# Design review of a nanobody against programmed cell death protein 5

## The starting design

The starting design was a 115-residue nanobody directed at mammalian programmed cell death protein 5.

Target sequence: MADEELEALRRQRLAELQAKHGDPGDAAQQEAKHREAEMRNSILAQVLDQSARARLSNLALVKPEKTKAVENYLIQMARYGQLSEKVSEQGLIEILKKVSQQTEKTTTVKFNRRKVMDSDEDDDY

Starting nanobody: QVQLVESGGALVQPGGSLRLSCAASGFIVSYWEMRWYRQAPGKEREWVAGMRPDDDATSYEDSVKGRFTISRDDARNTVYLQMNSLKPEDTAVYYCNVKILRNYWGQGTQVTVSS

Here is the predicted structure of the unmutated complex.
Amino acid sequence: MADEELEALRRQRLAELQAKHGDPGDAAQQEAKHREAEMRNSILAQVLDQSARARLSNLALVKPEKTKAVENYLIQMARYGQLSEKVSEQGLIEILKKVSQQTEKTTTVKFNRRKVMDSDEDDDY
Amino acid sequence: QVQLVESGGALVQPGGSLRLSCAASGFIVSYWEMRWYRQAPGKEREWVAGMRPDDDATSYEDSVKGRFTISRDDARNTVYLQMNSLKPEDTAVYYCNVKILRNYWGQGTQVTVSS
Repeated sequence: MADEELEALRRQRLAELQAKHGDPGDAAQQEAKHREAEMRNSILAQVLDQSARARLSNLALVKPEKTKAVENYLIQMARYGQLSEKVSEQGLIEILKKVSQQTEKTTTVKFNRRKVMDSDEDDDY
Repeated sequence: QVQLVESGGALVQPGGSLRLSCAASGFIVSYWEMRWYRQAPGKEREWVAGMRPDDDATSYEDSVKGRFTISRDDARNTVYLQMNSLKPEDTAVYYCNVKILRNYWGQGTQVTVSS
């Protein structure tokens, strides 16, 4: 129900962006973004149950940046073997709380860290 | 569903080479960390090699480093283990592995290194 509308809106947004980019270099960049989106959706479909997928799709319309942060967190956990079962709607709610707290702290610390840490050292690991 | 099918195991002489294959279905190998394990008779299954998604960084257990190479063919959805300079201690059943919520294993392929 709401998932189909949210997915249609995402597709429409993507089509609008593609229409604005007619240059060959922009086409290669758009293809790379499209492949990344396919990868993300494939991974998320493997690790979220139906109710969690629905909730995340609804959130994407209202808070797209928070949704992307949660998706990144889930993808990282999934790809490195840190999930043992599909994430339920309740599990997603807990992750949303963690990501919101981390995003607020990271934004403040990241701003300060970028000015200081970029001048300090080579951090390989 | 998720399936892994290993093949390519054989009897070879010391110093020989083999290439193992792991045909995967039900998921895309480039999106997930793919691993090879082996189990020698009377021993526990041990990790041999891994390939991370995205950056394709590879890692190896110390005893096989420089001799074994993990690689991937995305068009065939297949992972390989190239084994060179084989030694008798490499004799084992070799398993392909992925963790997507739980661990998935193939049935294994027997590699025997013997004069």

Residues are numbered sequentially along each chain, not by an antibody scheme. Every structure and every effect on binding described here was computed, and none was measured.

The binder sat against two helical stretches of the target and the loop after the second. In its CDR1, Tyr31 lay against target Met39, Ser42 and Ile43, and Trp32 reached from Ile43 and Gln46 across to Ala78 and Arg79. In CDR2, Arg52 met target Tyr80, while Pro53 rested on target Arg79 and Asp54 formed a salt bridge with it. In CDR3, Lys99, Ile100 and Leu101 covered target Gln46, Val47 and much of the loop from Gly81 to Lys86.

## CDR1 and CDR3 along the target's helices

Trial 1 put valine in place of Trp32 and alanine in place of Lys99. The binder's tryptophan had spanned both helices, and its lysine had hydrogen-bonded to the backbone of target Gly81. Modeling suggested that the binder lost affinity. No reliable pose emerged, and although shorter side chains plausibly left gaps, neither change could be blamed individually.

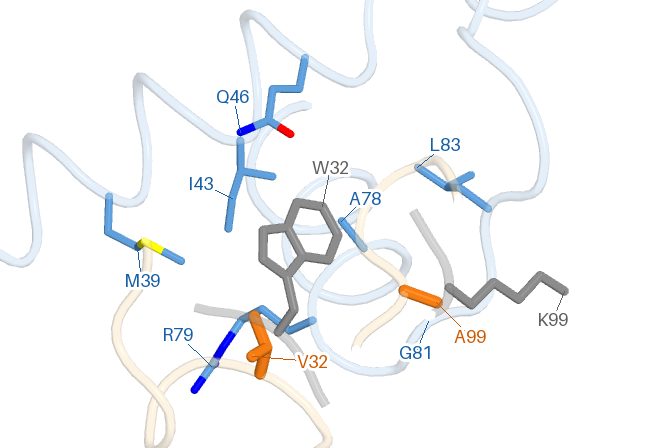
Valine in place of Trp32 and alanine in place of Lys99 near target Ile43, Arg79 and Gly81, with old side chains gray, new ones orange and target residues blue. Each close-up shows one of several predicted models, with close polar atoms joined by dashes; a bond that most other predictions lack is treated as absent in the text.

Trial 2 placed methionine at binder Gly26 and valine at Ile100, both of which had touched target Gln46, the glycine through a backbone hydrogen bond. The changes decreased predicted affinity. The pose shifted, but both contacts survived, leaving the loss unexplained.

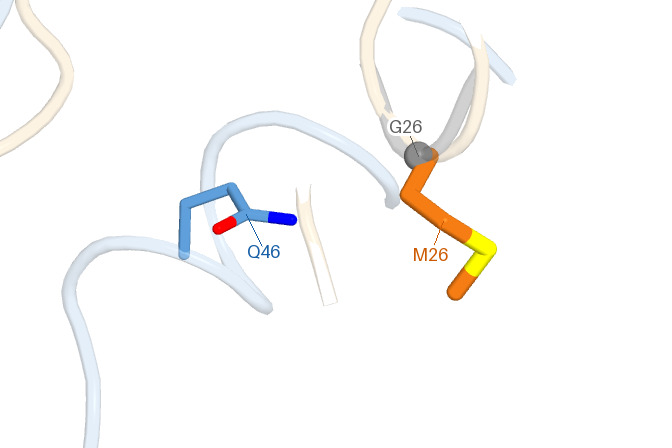
Methionine in place of Gly26 beside target Gln46, with the old binder laid onto the new pose.

Trial 3 tried leucine in place of Tyr31, which had lain against target Met39, Ser42 and Ile43 and made a backbone hydrogen bond to Arg79. The variant was predicted to bind less strongly than the working design, still the original. Its placement was uncertain, but leucine may have covered the helix less well than a broad ring.

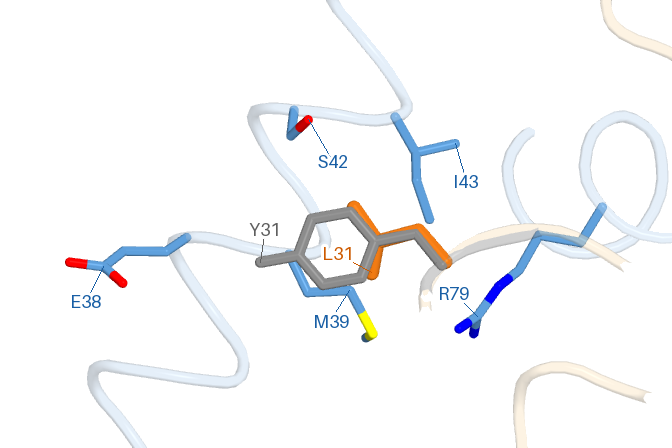
Leucine in place of Tyr31 near target Met39, Ser42 and Ile43, with the variant laid onto the earlier pose.

Trial 4 introduced tyrosine in place of Ser30, a CDR1 residue that had only grazed target Arg79. With this change, the binder was expected to grip more loosely. The pose moved and the ring found no lasting partner, so its bulk apparently added nothing useful.

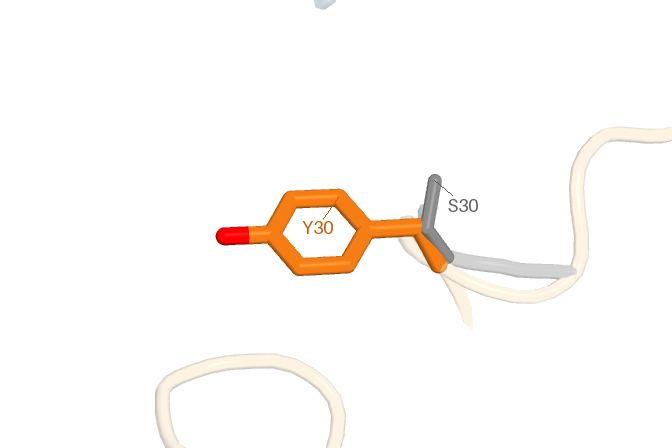
Tyrosine in place of Ser30, with no target residue close enough to be drawn.

## Around target Arg79 and the following loop

Trial 5 put alanine in place of Glu33, a CDR1 residue in faint contact with target Arg79 and Tyr80. Modeling suggested a large gain in affinity, and this became the working design. In a shifted pose, Ala33 formed a backbone-to-backbone hydrogen bond with target Arg79. Binder Ser30 also gained a backbone bond to Arg79, Pro53 reached target Tyr80 and Lys99 bonded to target Ser84, though Gly26 lost its bond to target Gln46. Burying a carboxylate without a good partner is costly, so removing it probably let the backbones draw together.

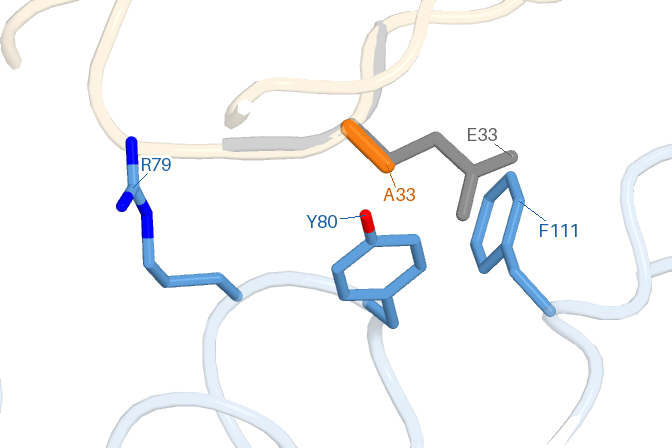
Alanine in place of Glu33 beside target Arg79 and Tyr80, with the old binder laid onto the new pose.

Trial 6 tested alanine in place of Leu101, the CDR3 residue lying against target Val47 and Leu83 through Lys86. The change sharply decreased predicted affinity. The model could not place the binder with confidence, suggesting that this version of the design relied on leucine's nonpolar bulk.

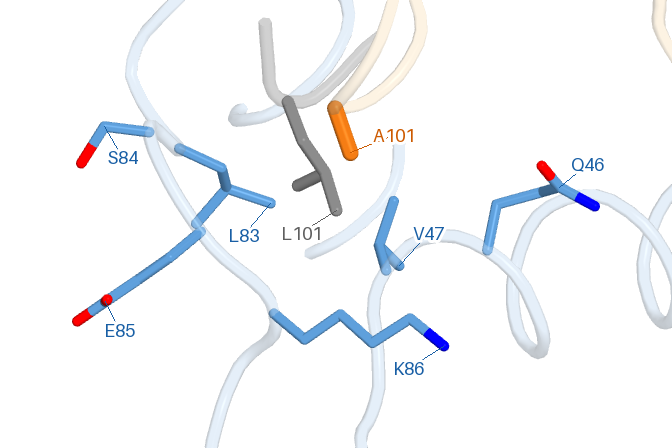
Alanine in place of Leu101 near target Val47 and Leu83 through Lys86.

Trial 7 combined asparagine in place of Ser59, in CDR2, with tryptophan in place of Arg102, in CDR3. Neither original residue had touched the target consistently. The variant was predicted to bind far less strongly than the working design. It had no dependable pose, and the contacts offered no explanation.

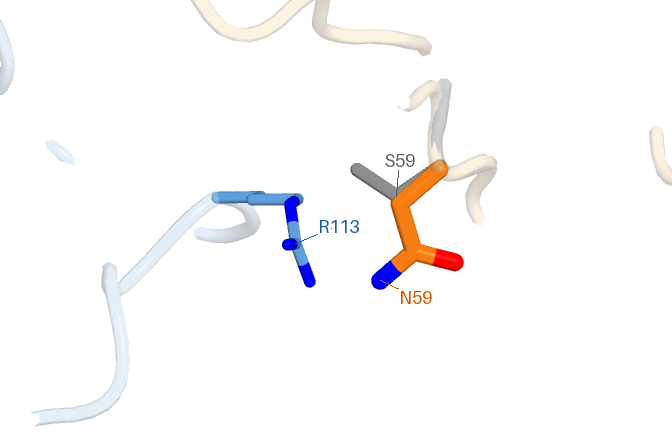
Asparagine in place of Ser59 near target Arg113, with the variant laid onto the earlier pose.

Trial 8 put tyrosine in place of Trp32, whose ring had touched target Ile43, Gln46, Ala78 and Arg79. Once this change was made, the binder was expected to grip more tightly, and it was carried forward alongside Ala33. The pose shifted, and Tyr32 rested on target Ala78 and Arg79 alone. Broader contact therefore could not explain the gain; perhaps the smaller aromatic ring fitted more comfortably.

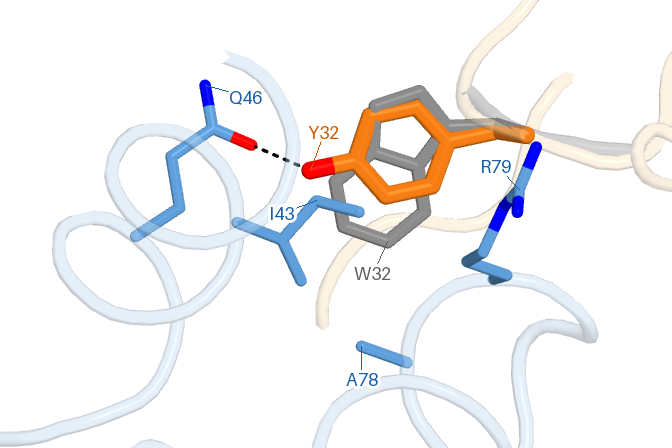
Tyrosine in place of Trp32 among target Ile43, Gln46, Ala78 and Arg79, with the old binder laid onto the new pose.

## CDR1 and CDR2 between target Met39 and Tyr80

Trial 9 paired tyrosine in place of Phe27 with asparagine in place of Tyr31. The binder's Phe27 had made no regular contact, whereas Tyr31 had covered target Met39, Ser42 and Ile43. Modeling suggested that the binder lost affinity. Tyr27 brushed target Gln46, and Asn31 kept Ile43 and the backbone bond to Arg79 but gave up Met39 and Ser42, a possible source of the loss.

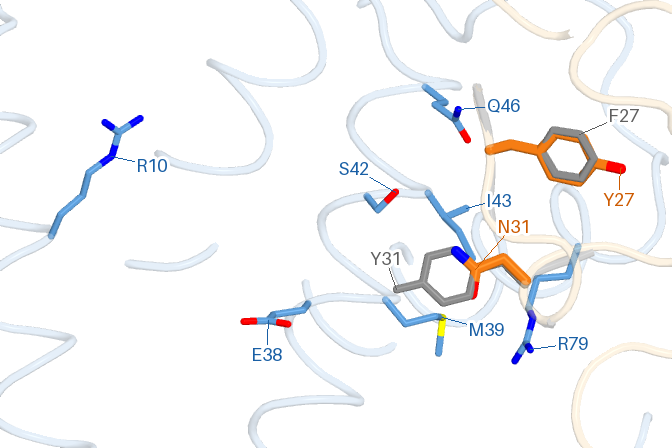
Tyrosine in place of Phe27 and asparagine in place of Tyr31 near target Met39, Ile43, Gln46 and Arg79.

Trial 10 tested asparagine in place of Tyr31 alone, again removing the ring from target Met39, Ser42 and Ile43. The change greatly decreased predicted affinity. The pose shifted, and Asn31 held the same partners as in trial 9. A small polar amide seemed poor cover for this largely nonpolar patch, and Tyr27 may have softened the earlier loss.

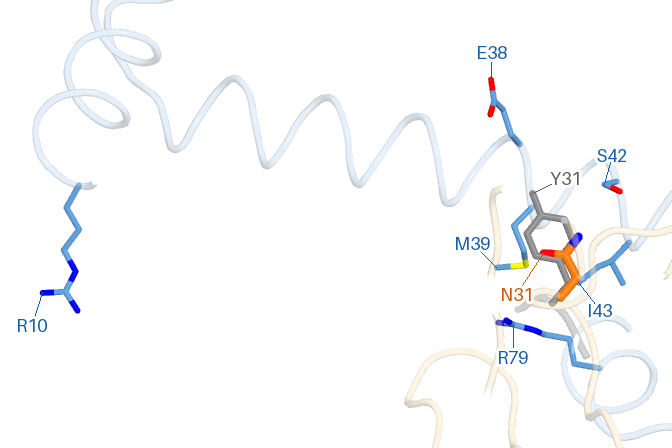
Asparagine in place of Tyr31 near target Met39, Ser42, Ile43 and Arg79.

Trial 11 put asparagine in place of Phe27, a CDR1 residue without a steady target partner. The variant was predicted to bind less strongly than the working design. Asn27 found no partner either, but the pose moved. Binder Ser30 lost its bond to target Arg79 and Leu101 left target Val47 and Ser84, despite new contacts from binder Tyr31, Ala33 and Lys99. The phenylalanine may have helped shape CDR1.

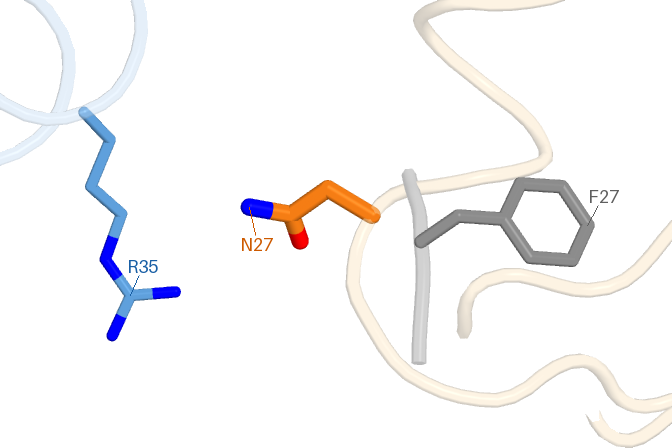
Asparagine in place of Phe27 near target Arg35, with the old binder laid onto the new pose.

Trial 12 combined isoleucine in place of Tyr31 with tyrosine in place of Arg52. The former residue had covered the target's Met39 patch, and the latter had rested on and hydrogen-bonded to target Tyr80. The binder was expected to grip far more loosely. Ile31 kept only Met39 and the backbone bond to Arg79. In the altered pose, Tyr52 still touched Tyr80, and it and other binder residues reached target Arg113 and Met117. Meanwhile, binder Asp54 lost its bond to Tyr80, and Leu101 lost target Val47 and Ser84. The new contacts apparently did not repay those lost, though the two changes could not be separated.

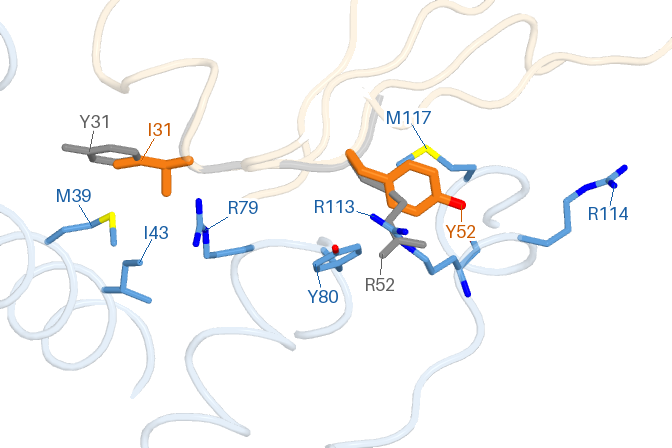
Isoleucine in place of Tyr31 and tyrosine in place of Arg52 near target Met39, Tyr80, Arg113 and Met117, with the old binder laid onto the new pose.

Trial 13 introduced lysine in place of Pro53, which had nestled against target Arg79 and Tyr80 with a backbone hydrogen bond to Arg79. Modeling suggested a large loss of affinity. No trustworthy pose resulted, but lysine would both loosen CDR2 and bring positive charge near the target's arginine.

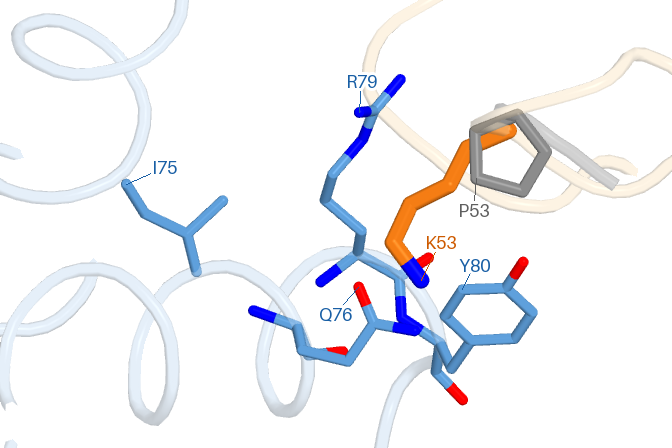
Lysine in place of Pro53 near target Arg79 and Tyr80, with the variant laid onto the earlier pose.

Trial 14 returned to leucine in place of Tyr31, over target Met39, Ser42 and Ile43, now with binder Tyr32 and Ala33 present. The change strongly decreased predicted affinity. Leu31 retained Met39, Ile43 and the backbone bond to Arg79, but missed Ser42. Nonpolar character alone seemed unable to replace tyrosine's shape and reach.

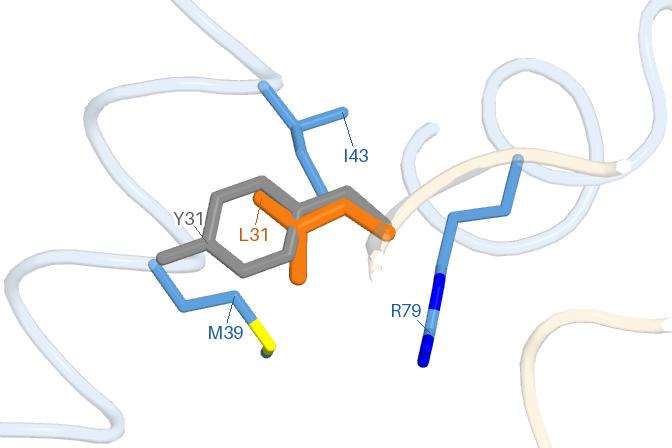
Leucine in place of Tyr31 beside target Met39, Ile43 and Arg79, with the old binder laid onto the new pose.

Trial 15 put glycine in place of Tyr31, removing the side chain from that same target patch. The variant was predicted to bind far less strongly than the working design. Gly31 kept only the backbone bond to target Arg79. As the pose shifted, binder Ile28 and Tyr32 reached target Met39 and Ile43, respectively, and Gly26 bonded to target Gln46, but these contacts seemingly could not replace the ring.

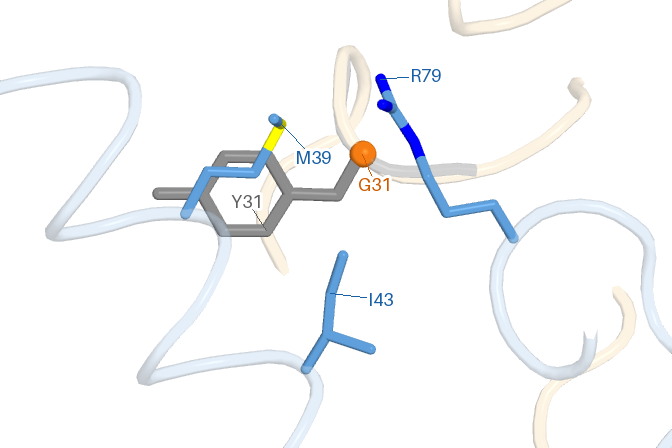
Glycine in place of Tyr31 near target Met39, Ile43 and Arg79, with the old binder laid onto the new pose.

Trial 16 tried leucine in place of Pro53, the CDR2 residue against target Arg79 and Tyr80. With this change, the binder was expected to grip more loosely. Leu53 touched both residues, but its backbone bond went to Tyr80 instead of Arg79. In the shifted pose, binder Arg52 stopped resting on Tyr80 while Ala33 reached it. Together with the lysine result, this suggested that proline's compact, rigid ring helped position the loop.

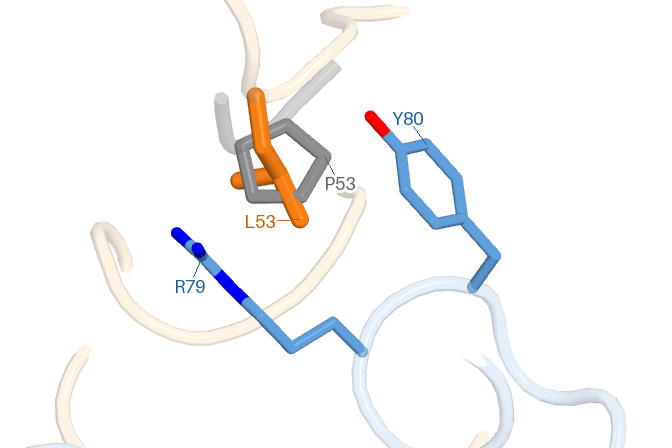
Leucine in place of Pro53 beside target Arg79 and Tyr80.

## CDR1 and CDR3 from target Ile43 to Lys86

Trial 17 combined leucine in place of Ala33 with alanine in place of Leu101. The binder's Ala33 had made a backbone bond with target Arg79, and Leu101 had covered target Val47 and Leu83 through Lys86. Modeling suggested that the binder gained affinity, and both changes entered the working design.

Leu33 kept the backbone bond and added contact with target Tyr80, a suitable partner for a nonpolar side chain. Ala101 lay against target Glu85 and Lys86 and bonded backbone to backbone with Glu85. With the pose shifted, binder Gly26 regained its bond to target Gln46 and Tyr32 reached target Ile43. Ala101 had fared badly in trial 6, so its effect probably depended on context. Leu33 was never tested alone and position 32 had also changed since then, so the credit could not be divided.

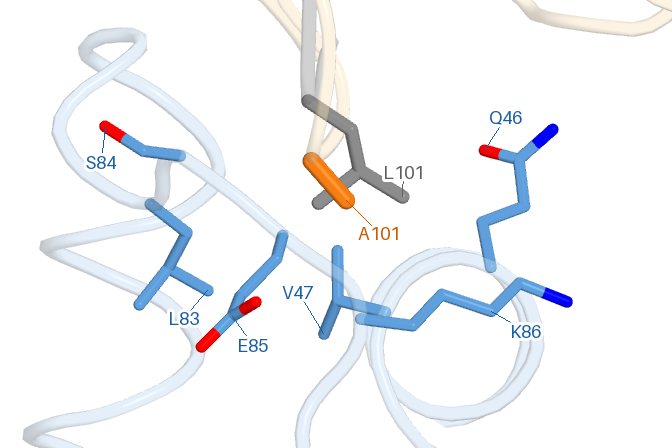
Alanine in place of Leu101 near target Val47, Glu85 and Lys86.

Trial 18 put serine in place of Tyr32, which by then lay against target Ile43, Ala78 and Arg79 and hydrogen-bonded to Gln46. The change markedly decreased predicted affinity. The pose was unresolved, but serine's hydroxyl, without a ring to carry it, probably could not bridge the helices.

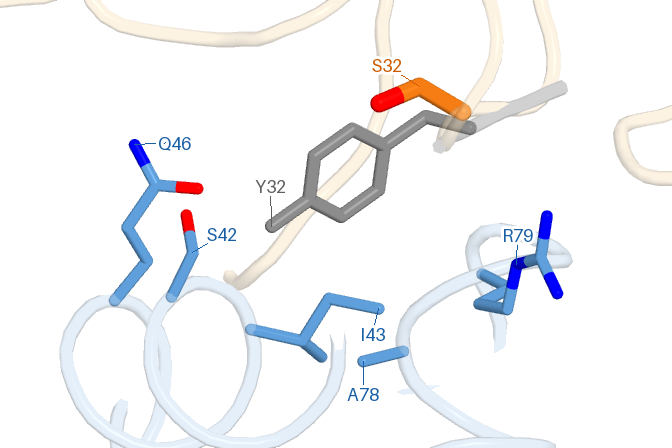
Serine in place of Tyr32 near target Ile43, Gln46, Ala78 and Arg79, with the variant laid onto the earlier pose.

Trial 19 tested alanine in place of Tyr32, removing the same ring from between target Ile43 and Ala78. The variant was predicted to bind far less strongly than the working design. Ala32 only skimmed target Arg79. The pose moved, costing binder Ser30 its bond to Arg79 and Tyr31 its contact with target Ser42. New contacts from binder Ile28, Tyr31 and Ala101 apparently did not make up for the missing ring.

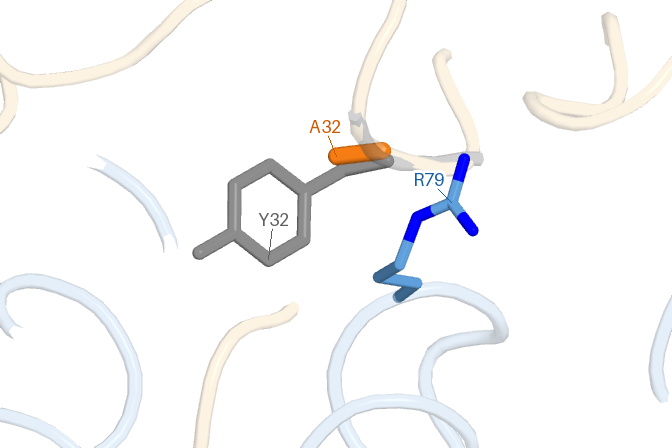
Alanine in place of Tyr32 near target Arg79, with the old binder laid onto the new pose.

## The final design

The best design came from trial 17 and carried tyrosine in place of Trp32, leucine in place of Glu33 and alanine in place of Leu101. It was predicted to bind far more strongly than the start, with a confidently modeled interface.

Final nanobody: QVQLVESGGALVQPGGSLRLSCAASGFIVSYYLMRWYRQAPGKEREWVAGMRPDDDATSYEDSVKGRFTISRDDARNTVYLQMNSLKPEDTAVYYCNVKIARNYWGQGTQVTVSS

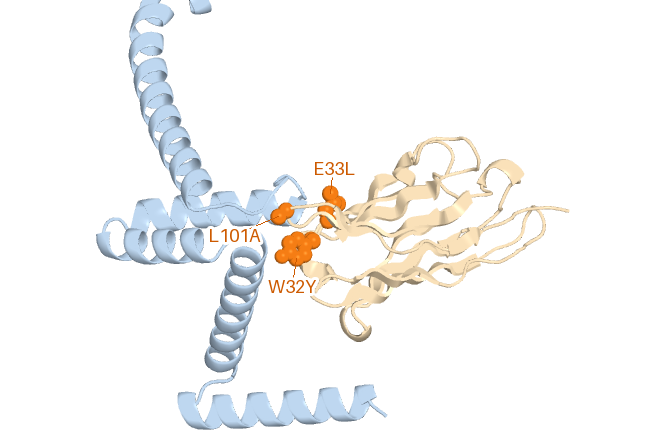
The final complex, with the target pale blue, the binder pale orange and side chains that differ from the start as orange spheres.

## What this target wants from a binder

The predictions favored an interface centered on target Arg79 and Tyr80. Binder positions 30, 31 and 33 held Arg79 through backbone hydrogen bonds, Asp54 supplied a salt bridge, and Arg52, Pro53 and Asp54 gathered around Tyr80. Position 33 did best with an uncharged, nonpolar side chain, and position 53 with proline.

The models also favored tyrosines at binder positions 31 and 32, the first covering target Met39, Ser42 and Ile43 and the second bridging the helices. At the edges, Gly26 met target Gln46, Lys99 rested on target Gly81, and position 101 met the target's loop, where alanine succeeded only alongside Tyr32 and Leu33.

The predictions argued against nonaromatic residues at binder positions 31 and 32, glutamate at 33, lysine or leucine at 53, tyrosine at 30, and asparagine at 27, even though that position made no steady contact with the target.